Target, a bacterial peptidoglycan-associated protein: MLCLVASMMVFSFGCTKKSTTIPSVNQGLSQEDLDRQRAEQAARDAALAEQNLSSQQAEMMRAAREGFSANDILFDFDSAILNQDAIAVLQTKAEWLRQNEGDIIIEGHCDERGTNEYNLALGDRRAMSAKTFLVDLGISAARVRTVSYGEERPIDPDSSEAAWIKNRRAHFVVIE

Starting design, a 70-residue minibinder: MKELSEKEQAYVSYIIDNLEVFIEVRKKNGEDSPHVQDMKKVLLKRIERTTKEYPGLKELFKEILKEFNQ

Predicted complex (target, then binder):
Amino acid sequence: MLCLVASMMVFSFGCTKKSTTIPSVNQGLSQEDLDRQRAEQAARDAALAEQNLSSQQAEMMRAAREGFSANDILFDFDSAILNQDAIAVLQTKAEWLRQNEGDIIIEGHCDERGTNEYNLALGDRRAMSAKTFLVDLGISAARVRTVSYGEERPIDPDSSEAAWIKNRRAHFVVIE
Amino acid sequence: MKELSEKEQAYVSYIIDNLEVFIEVRKKNGEDSPHVQDMKKVLLKRIERTTKEYPGLKELFKEILKEFNQ
Repeated sequence: MLCLVASMMVFSFGCTKKSTTIPSVNQGLSQEDLDRQRAEQAARDAALAEQNLSSQQAEMMRAAREGFSANDILFDFDSAILNQDAIAVLQTKAEWLRQNEGDIIIEGHCDERGTNEYNLALGDRRAMSAKTFLVDLGISAARVRTVSYGEERPIDPDSSEAAWIKNRRAHFVVIE
Repeated sequence: MKELSEKEQAYVSYIIDNLEVFIEVRKKNGEDSPHVQDMKKVLLKRIERTTKEYPGLKELFKEILKEFNQ
């Protein structure tokens, strides 16, 4: 079933401007009927193509939002200071936020060393440091919420330097 | 308000902050959202731990806990 146009054998050359000398190969169809069939097929093809483009655009937007949330900023031990790597990530996030209308949450996180109350305060300072930097780049403060999790939500619960490096972070969530 | 120690004030402040964000996220994303359920779980655990450490906060936290019965 190669071509829906004309039960597929009328790929012959009988549909030219001189078609009056070439008998219609579709005995039950007029030229008007053939034109209608071609128009209907073209309309269906265009509708399917538009559907595929819209689906691709939605997937690209979803992937970009996931990429935004996947990039944490990291902190040194016992610090809420933004280092150069953190600043570079925040500049990229600010650009995304200028192009997208959603609100975000900045979650402050710590490794397990220290008391729960100390790490809740440190997580709060980490989240606020990130928020302040975004606001200084022109993002509306009303778009940015902060929470602190302290040591309560580790990425890696191991008691190792490799785990602690990952846990000392601010994480970004888009509110839908 | 009763006089709370500096540590008690800090814990209450961080619980209230997380609760305010939880309410907003629940309103937008719905109760069944994995993010909403995770925020609820963590906040309930923090309240439980804080109540064991500071039993005098139990009545204040009873009001907060009503929010999770939505």

The site spans a helical stretch of the target from N116 to D124, strands that include I105 and R145 through S148, and loops carrying D103, Y149, E152, R153, I175 and E176. The binder meets it with its first and second helices.

Nothing here is measured in a lab: every structure and every outcome comes from computation. Each step makes a mutation in the parent, the best design so far, and is compared with that parent.

## Step 1: E24->N

Assume E24->N is introduced. Is binding to the target predicted to drop? Yes, it is predicted to drop. In the binder's first helix, E24 forms a salt bridge with the target's R145, although it also lies near the like-charged D103. Neutral asparagine is shorter and keeps no stable contact. The bridge seems to be worth more than relief from that repulsion, and the parent stays.

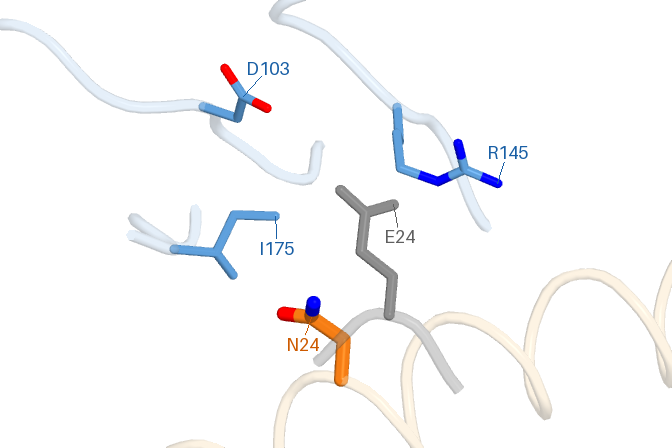
E24->N beside the target's D103, R145 and I175, with the old side chain gray, the new one orange and target residues blue. These views use one predicted model apiece and draw its polar contacts as dashes; the text counts only contacts that most of the models share.

## Step 2: Y14->N

Does Y14->N disrupt the binder's association with the target? Yes, the predicted disruption is severe. From the first helix, Y14 rests against the target's helical L120, A121 and D124. With asparagine, the binder cannot be placed with confidence. A small polar amide probably cannot cover the surface that the ring does, so tyrosine remains.

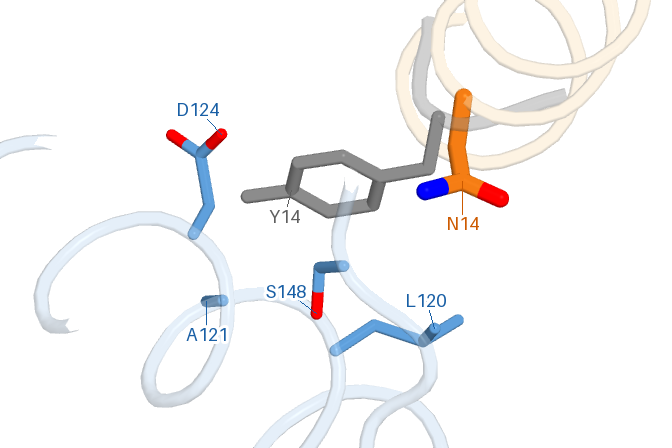
Y14->N with the target's L120, A121, D124 and S148.

## Step 3: Y14->A

Does Y14->A help or harm binding? It is predicted to harm it greatly, and again no reliable arrangement of the complex emerges. Alanine is nonpolar and suits a helix, but its methyl group offers little to the target's L120 and A121. Together with the asparagine result, this suggests that the position needs bulk. The parent is unchanged.

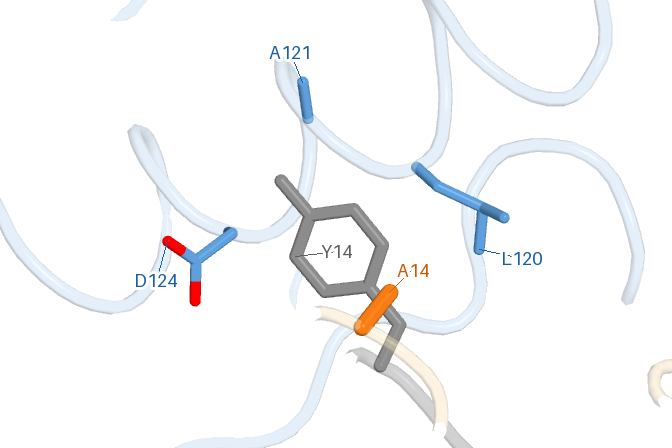
Y14->A with the target's L120, A121 and D124.

## Step 4: D38->V

Suppose D38->V is present. Would this become a poorer binder? Yes, a far poorer one in the prediction. D38, in the binder's second helix, forms a salt bridge with R153 in a target loop. Valine has no charge to offer the arginine, and the modelled binding mode becomes uncertain. Losing the bridge is a likely cause, and aspartate stays.

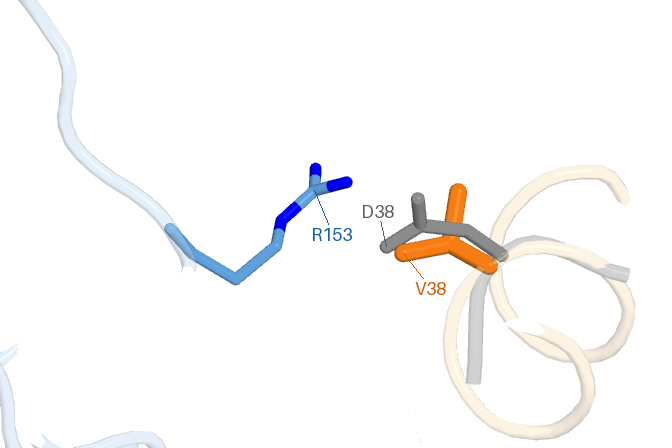
D38->V with the target's R153.

## Step 5: E53->K

Could E53->K cost the binder some of its grip? No, the predicted grip tightens. Neither glutamate nor lysine at this second-helix position touches the target consistently, and the binder's Y11 even loses its hydrogen bond to the backbone of the target's E117. The contacts therefore do not explain the gain. A more positive binder might suit the site's acidic residues at a distance, but that is conjecture. The K53 design becomes the parent.

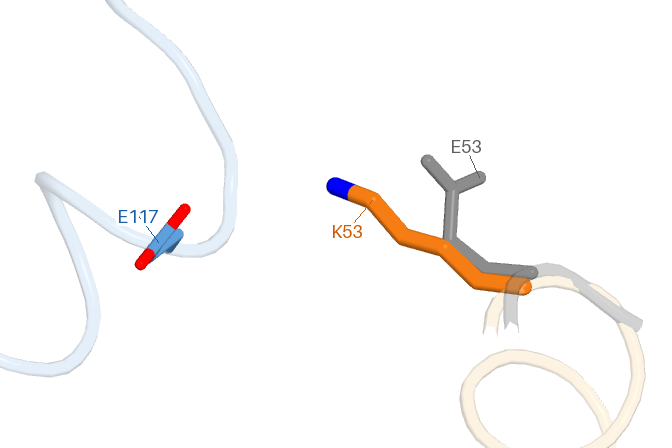
E53->K with the target's E117.

## Step 6: R46->H

With R46->H, would the binder hold the target more firmly? No, it is expected to hold less firmly. From the second helix, R46 donates a hydrogen bond to the backbone of the target's S148 and lies against E152, forming a salt bridge with it. Histidine touches L120 and E152 and hydrogen-bonds to the backbone of Y149 instead.

Elsewhere, the binder's V21, K45 and R49 gain contact with the target's R145, E152 and N116 respectively, while its K7 and V25 lose their packing against E117 and I175. The new contacts apparently cannot replace what the long, charged arginine provides, so R46 is kept.

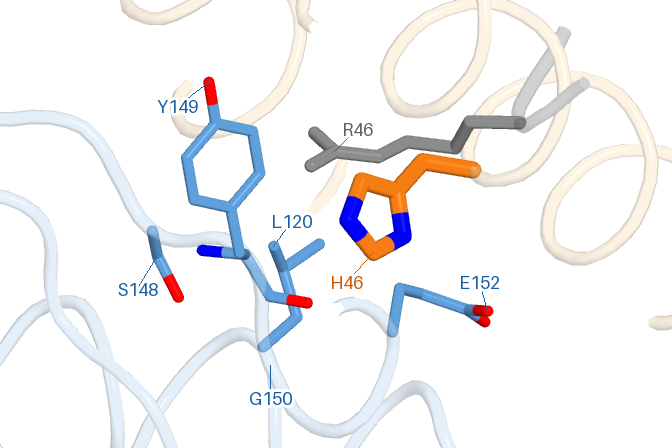
R46->H with the target's L120, S148, Y149, G150 and E152.

## Step 7: R49->S

If R49->S is introduced, is binding predicted to drop? Yes, and steeply. About a helical turn beyond R46, the binder's R49 also forms a salt bridge with the target's E152. Serine is short and uncharged and makes no lasting contact. This glutamate appears to be best served by both arginines together, and the parent stands.

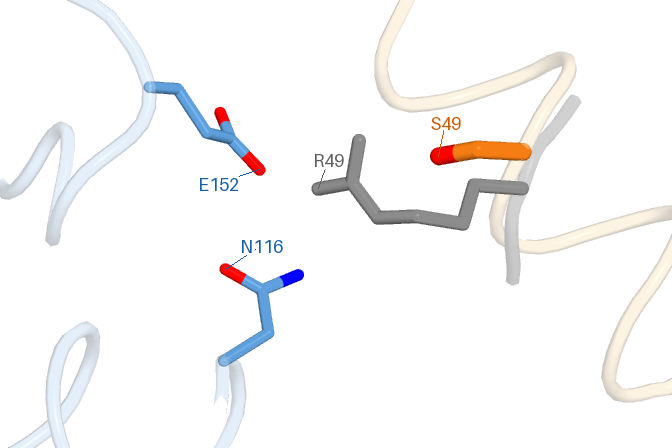
R49->S with the target's N116 and E152.

## Step 8: D38->Q

Does D38->Q disrupt the association? Yes, the modelled association suffers badly. Glutamine still lies against the target's R153, but its neutral amide cannot form aspartate's salt bridge. Since nonpolar valine and polar glutamine both fare so poorly, the negative charge is probably what matters here. D38 is retained.

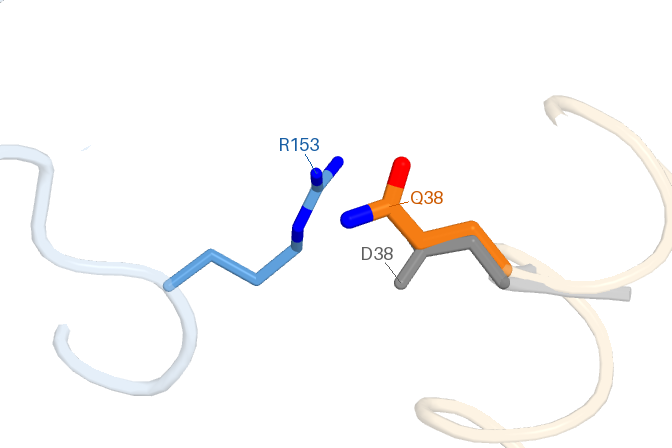
D38->Q with the target's R153.

## Step 9: N18->L

Is N18->L a help or a harm to binding? It is a predicted help. In the parent, N18 of the first helix sits against V147 on a target strand, whereas leucine settles against Y149. A nonpolar side chain plausibly suits that aromatic neighbour, and leucine also favors a helix more than asparagine does. The gain comes even though the binder's K28 loses a salt bridge with the target's D103. L18 joins K53 in the new parent.

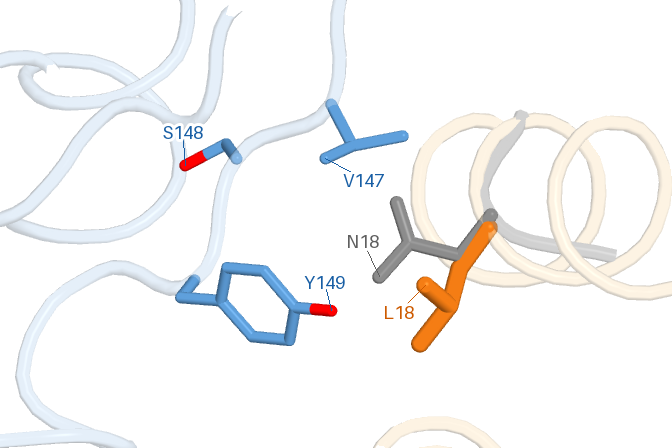
N18->L with the target's V147, S148 and Y149.

## Step 10: L18->W

Suppose the binder carries L18->W. Would it be a poorer binder? Yes, it is computed to be poorer. Tryptophan reaches the target's V147 as well as Y149, and the binder's K28 regains its bridge to D103. However, the binder's K7 loses its salt bridge with E117, its R49 loses a hydrogen bond to N116, and its D17 no longer lies close to D124. The large ring may shift the binder enough to outweigh the extra packing. Leucine stays.

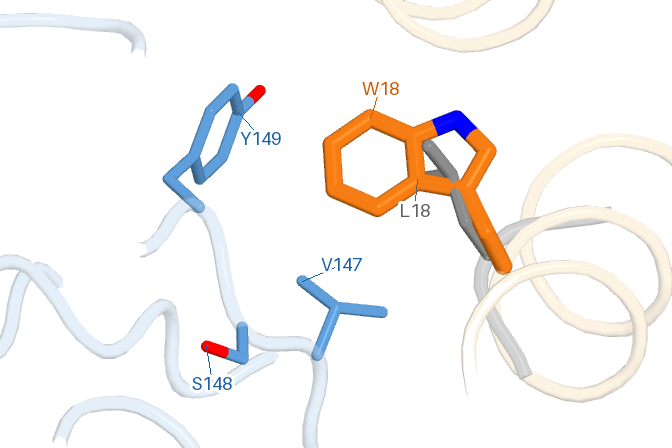
L18->W with the target's V147, S148 and Y149.

## Step 11: E24->K

Could E24->K loosen the binder's grip? Yes, the predicted grip loosens greatly, and the binder has no dependable placement. Lysine might seem a match for the target's D103, but it gives up glutamate's salt bridge and brings a positive charge toward R145. Taken with the earlier loss from asparagine, this points to R145 as the partner that counts. E24 remains.

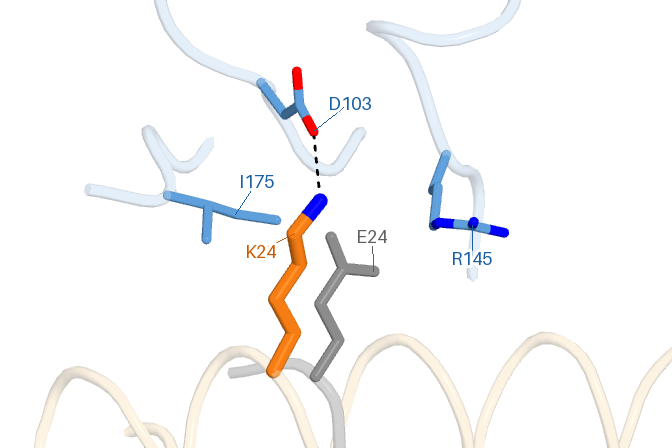
E24->K with the target's D103, R145 and I175.

## Step 12: R46->K

Would R46->K give a firmer hold on the target? No, the expected hold is much weaker, and the modelled complex is too uncertain to read. Lysine keeps the positive charge, so charge alone seems insufficient. Arginine's longer reach and flat guanidinium group may be what let it engage the target's S148 backbone and E152 together, as histidine did not. The parent keeps R46.

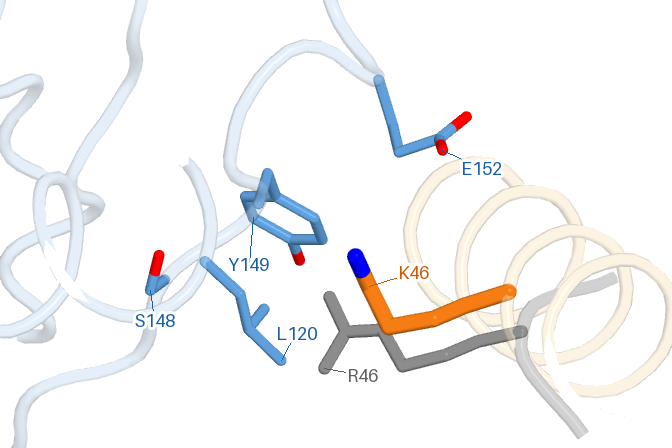
R46->K with the target's L120, S148, Y149 and E152.

## Step 13: D17->N

Assume the binder has D17->N. Is its binding predicted to fall? No, it is predicted to rise. In the first helix, D17 sits near the target's D124, one negative charge beside another. Asparagine has nearly the same shape without the charge, and it hydrogen-bonds to the backbone of the target's T146. Meanwhile, the binder's K28 gains a salt bridge with D103 and its R49 loses a hydrogen bond to N116.

Replacing repulsion with a hydrogen bond probably accounts for the gain. N17 is carried forward with L18 and K53.

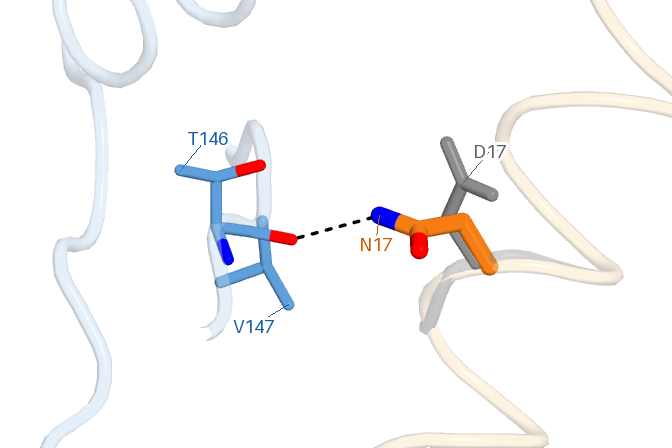
D17->N with the target's T146 and V147.

## Step 14: Y14->F

Does Y14->F disturb the association? No, the predicted association is about the same. Phenylalanine rests against the target's L120, A121 and D124 just as tyrosine does. The hydroxyl thus looks dispensable, while the asparagine and alanine results suggest that the ring does the work. With no clear gain, the parent keeps tyrosine.

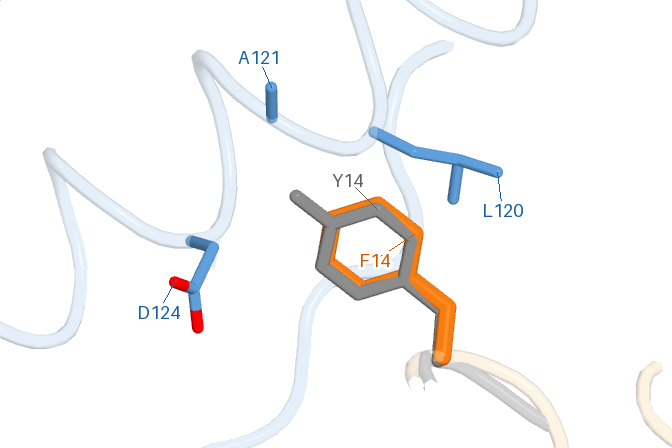
Y14->F with the target's L120, A121 and D124.

## Step 15: V21->K

Will V21->K help or harm binding? The prediction is serious harm. From the first helix, V21 nestles against I105, R145 and V147 on the target's strands. With lysine, no trustworthy binding arrangement appears. A long, charged side chain is probably a poor fit against nonpolar residues and next to an arginine, so valine stays.

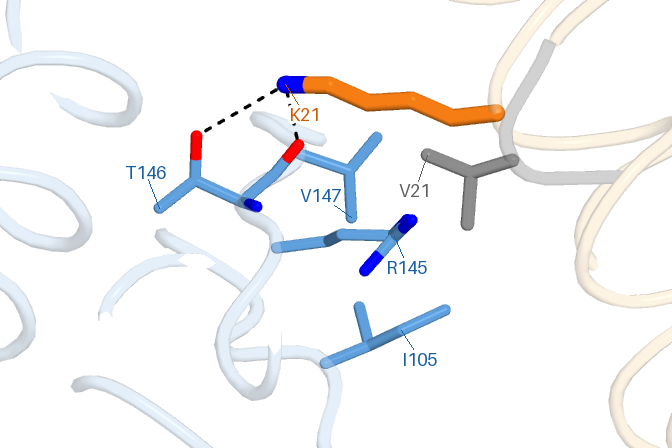
V21->K with the target's I105, R145, T146 and V147.

## What the target wants

The best design is the one from step 13, carrying D17->N/N18->L/E53->K. It is predicted to bind far better than the starting design, and its interface is modelled with confidence.

Final sequence: MKELSEKEQAYVSYIINLLEVFIEVRKKNGEDSPHVQDMKKVLLKRIERTTKKYPGLKELFKEILKEFNQ

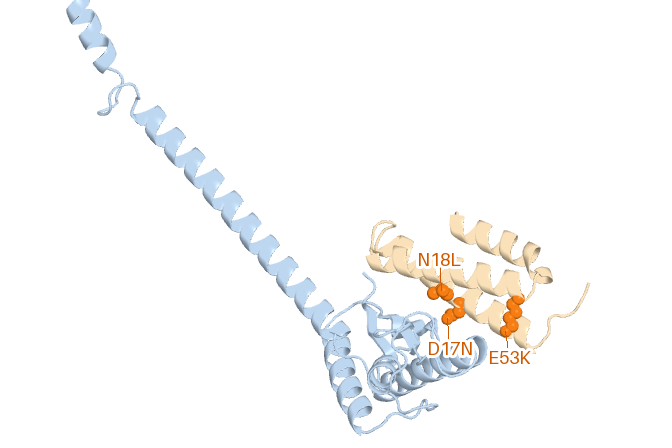
The whole final complex, with the target pale blue, the binder pale orange and side chains that differ from the start as orange spheres.

On the binder's first helix, the predictions favor an aromatic ring at 14 against the target's L120, A121 and D124, a moderately sized nonpolar leucine at 18 against Y149, and a compact valine at 21 against I105 and V147. They also favor a neutral amide at 17 for the T146 backbone and glutamate at 24 for R145.

On the second helix, they favor aspartate at 38 for the target's R153 and arginines at 46 and 49 for E152, with R46 also bonding to the S148 backbone. Lysine is preferred to glutamate at 53, for reasons the contacts leave open. The binder's K7, Y11, V25, K28, N29, H35 and V42 also touch the target, but no step tests them.

The predictions argue against shrinking the side chain at 14, putting tryptophan at 18, leaving an acid near the target's D124, or bringing lysine toward R145 from 21 or 24. They also discourage neutralizing 24, 38 or 49, and replacing R46, even with a residue of the same charge.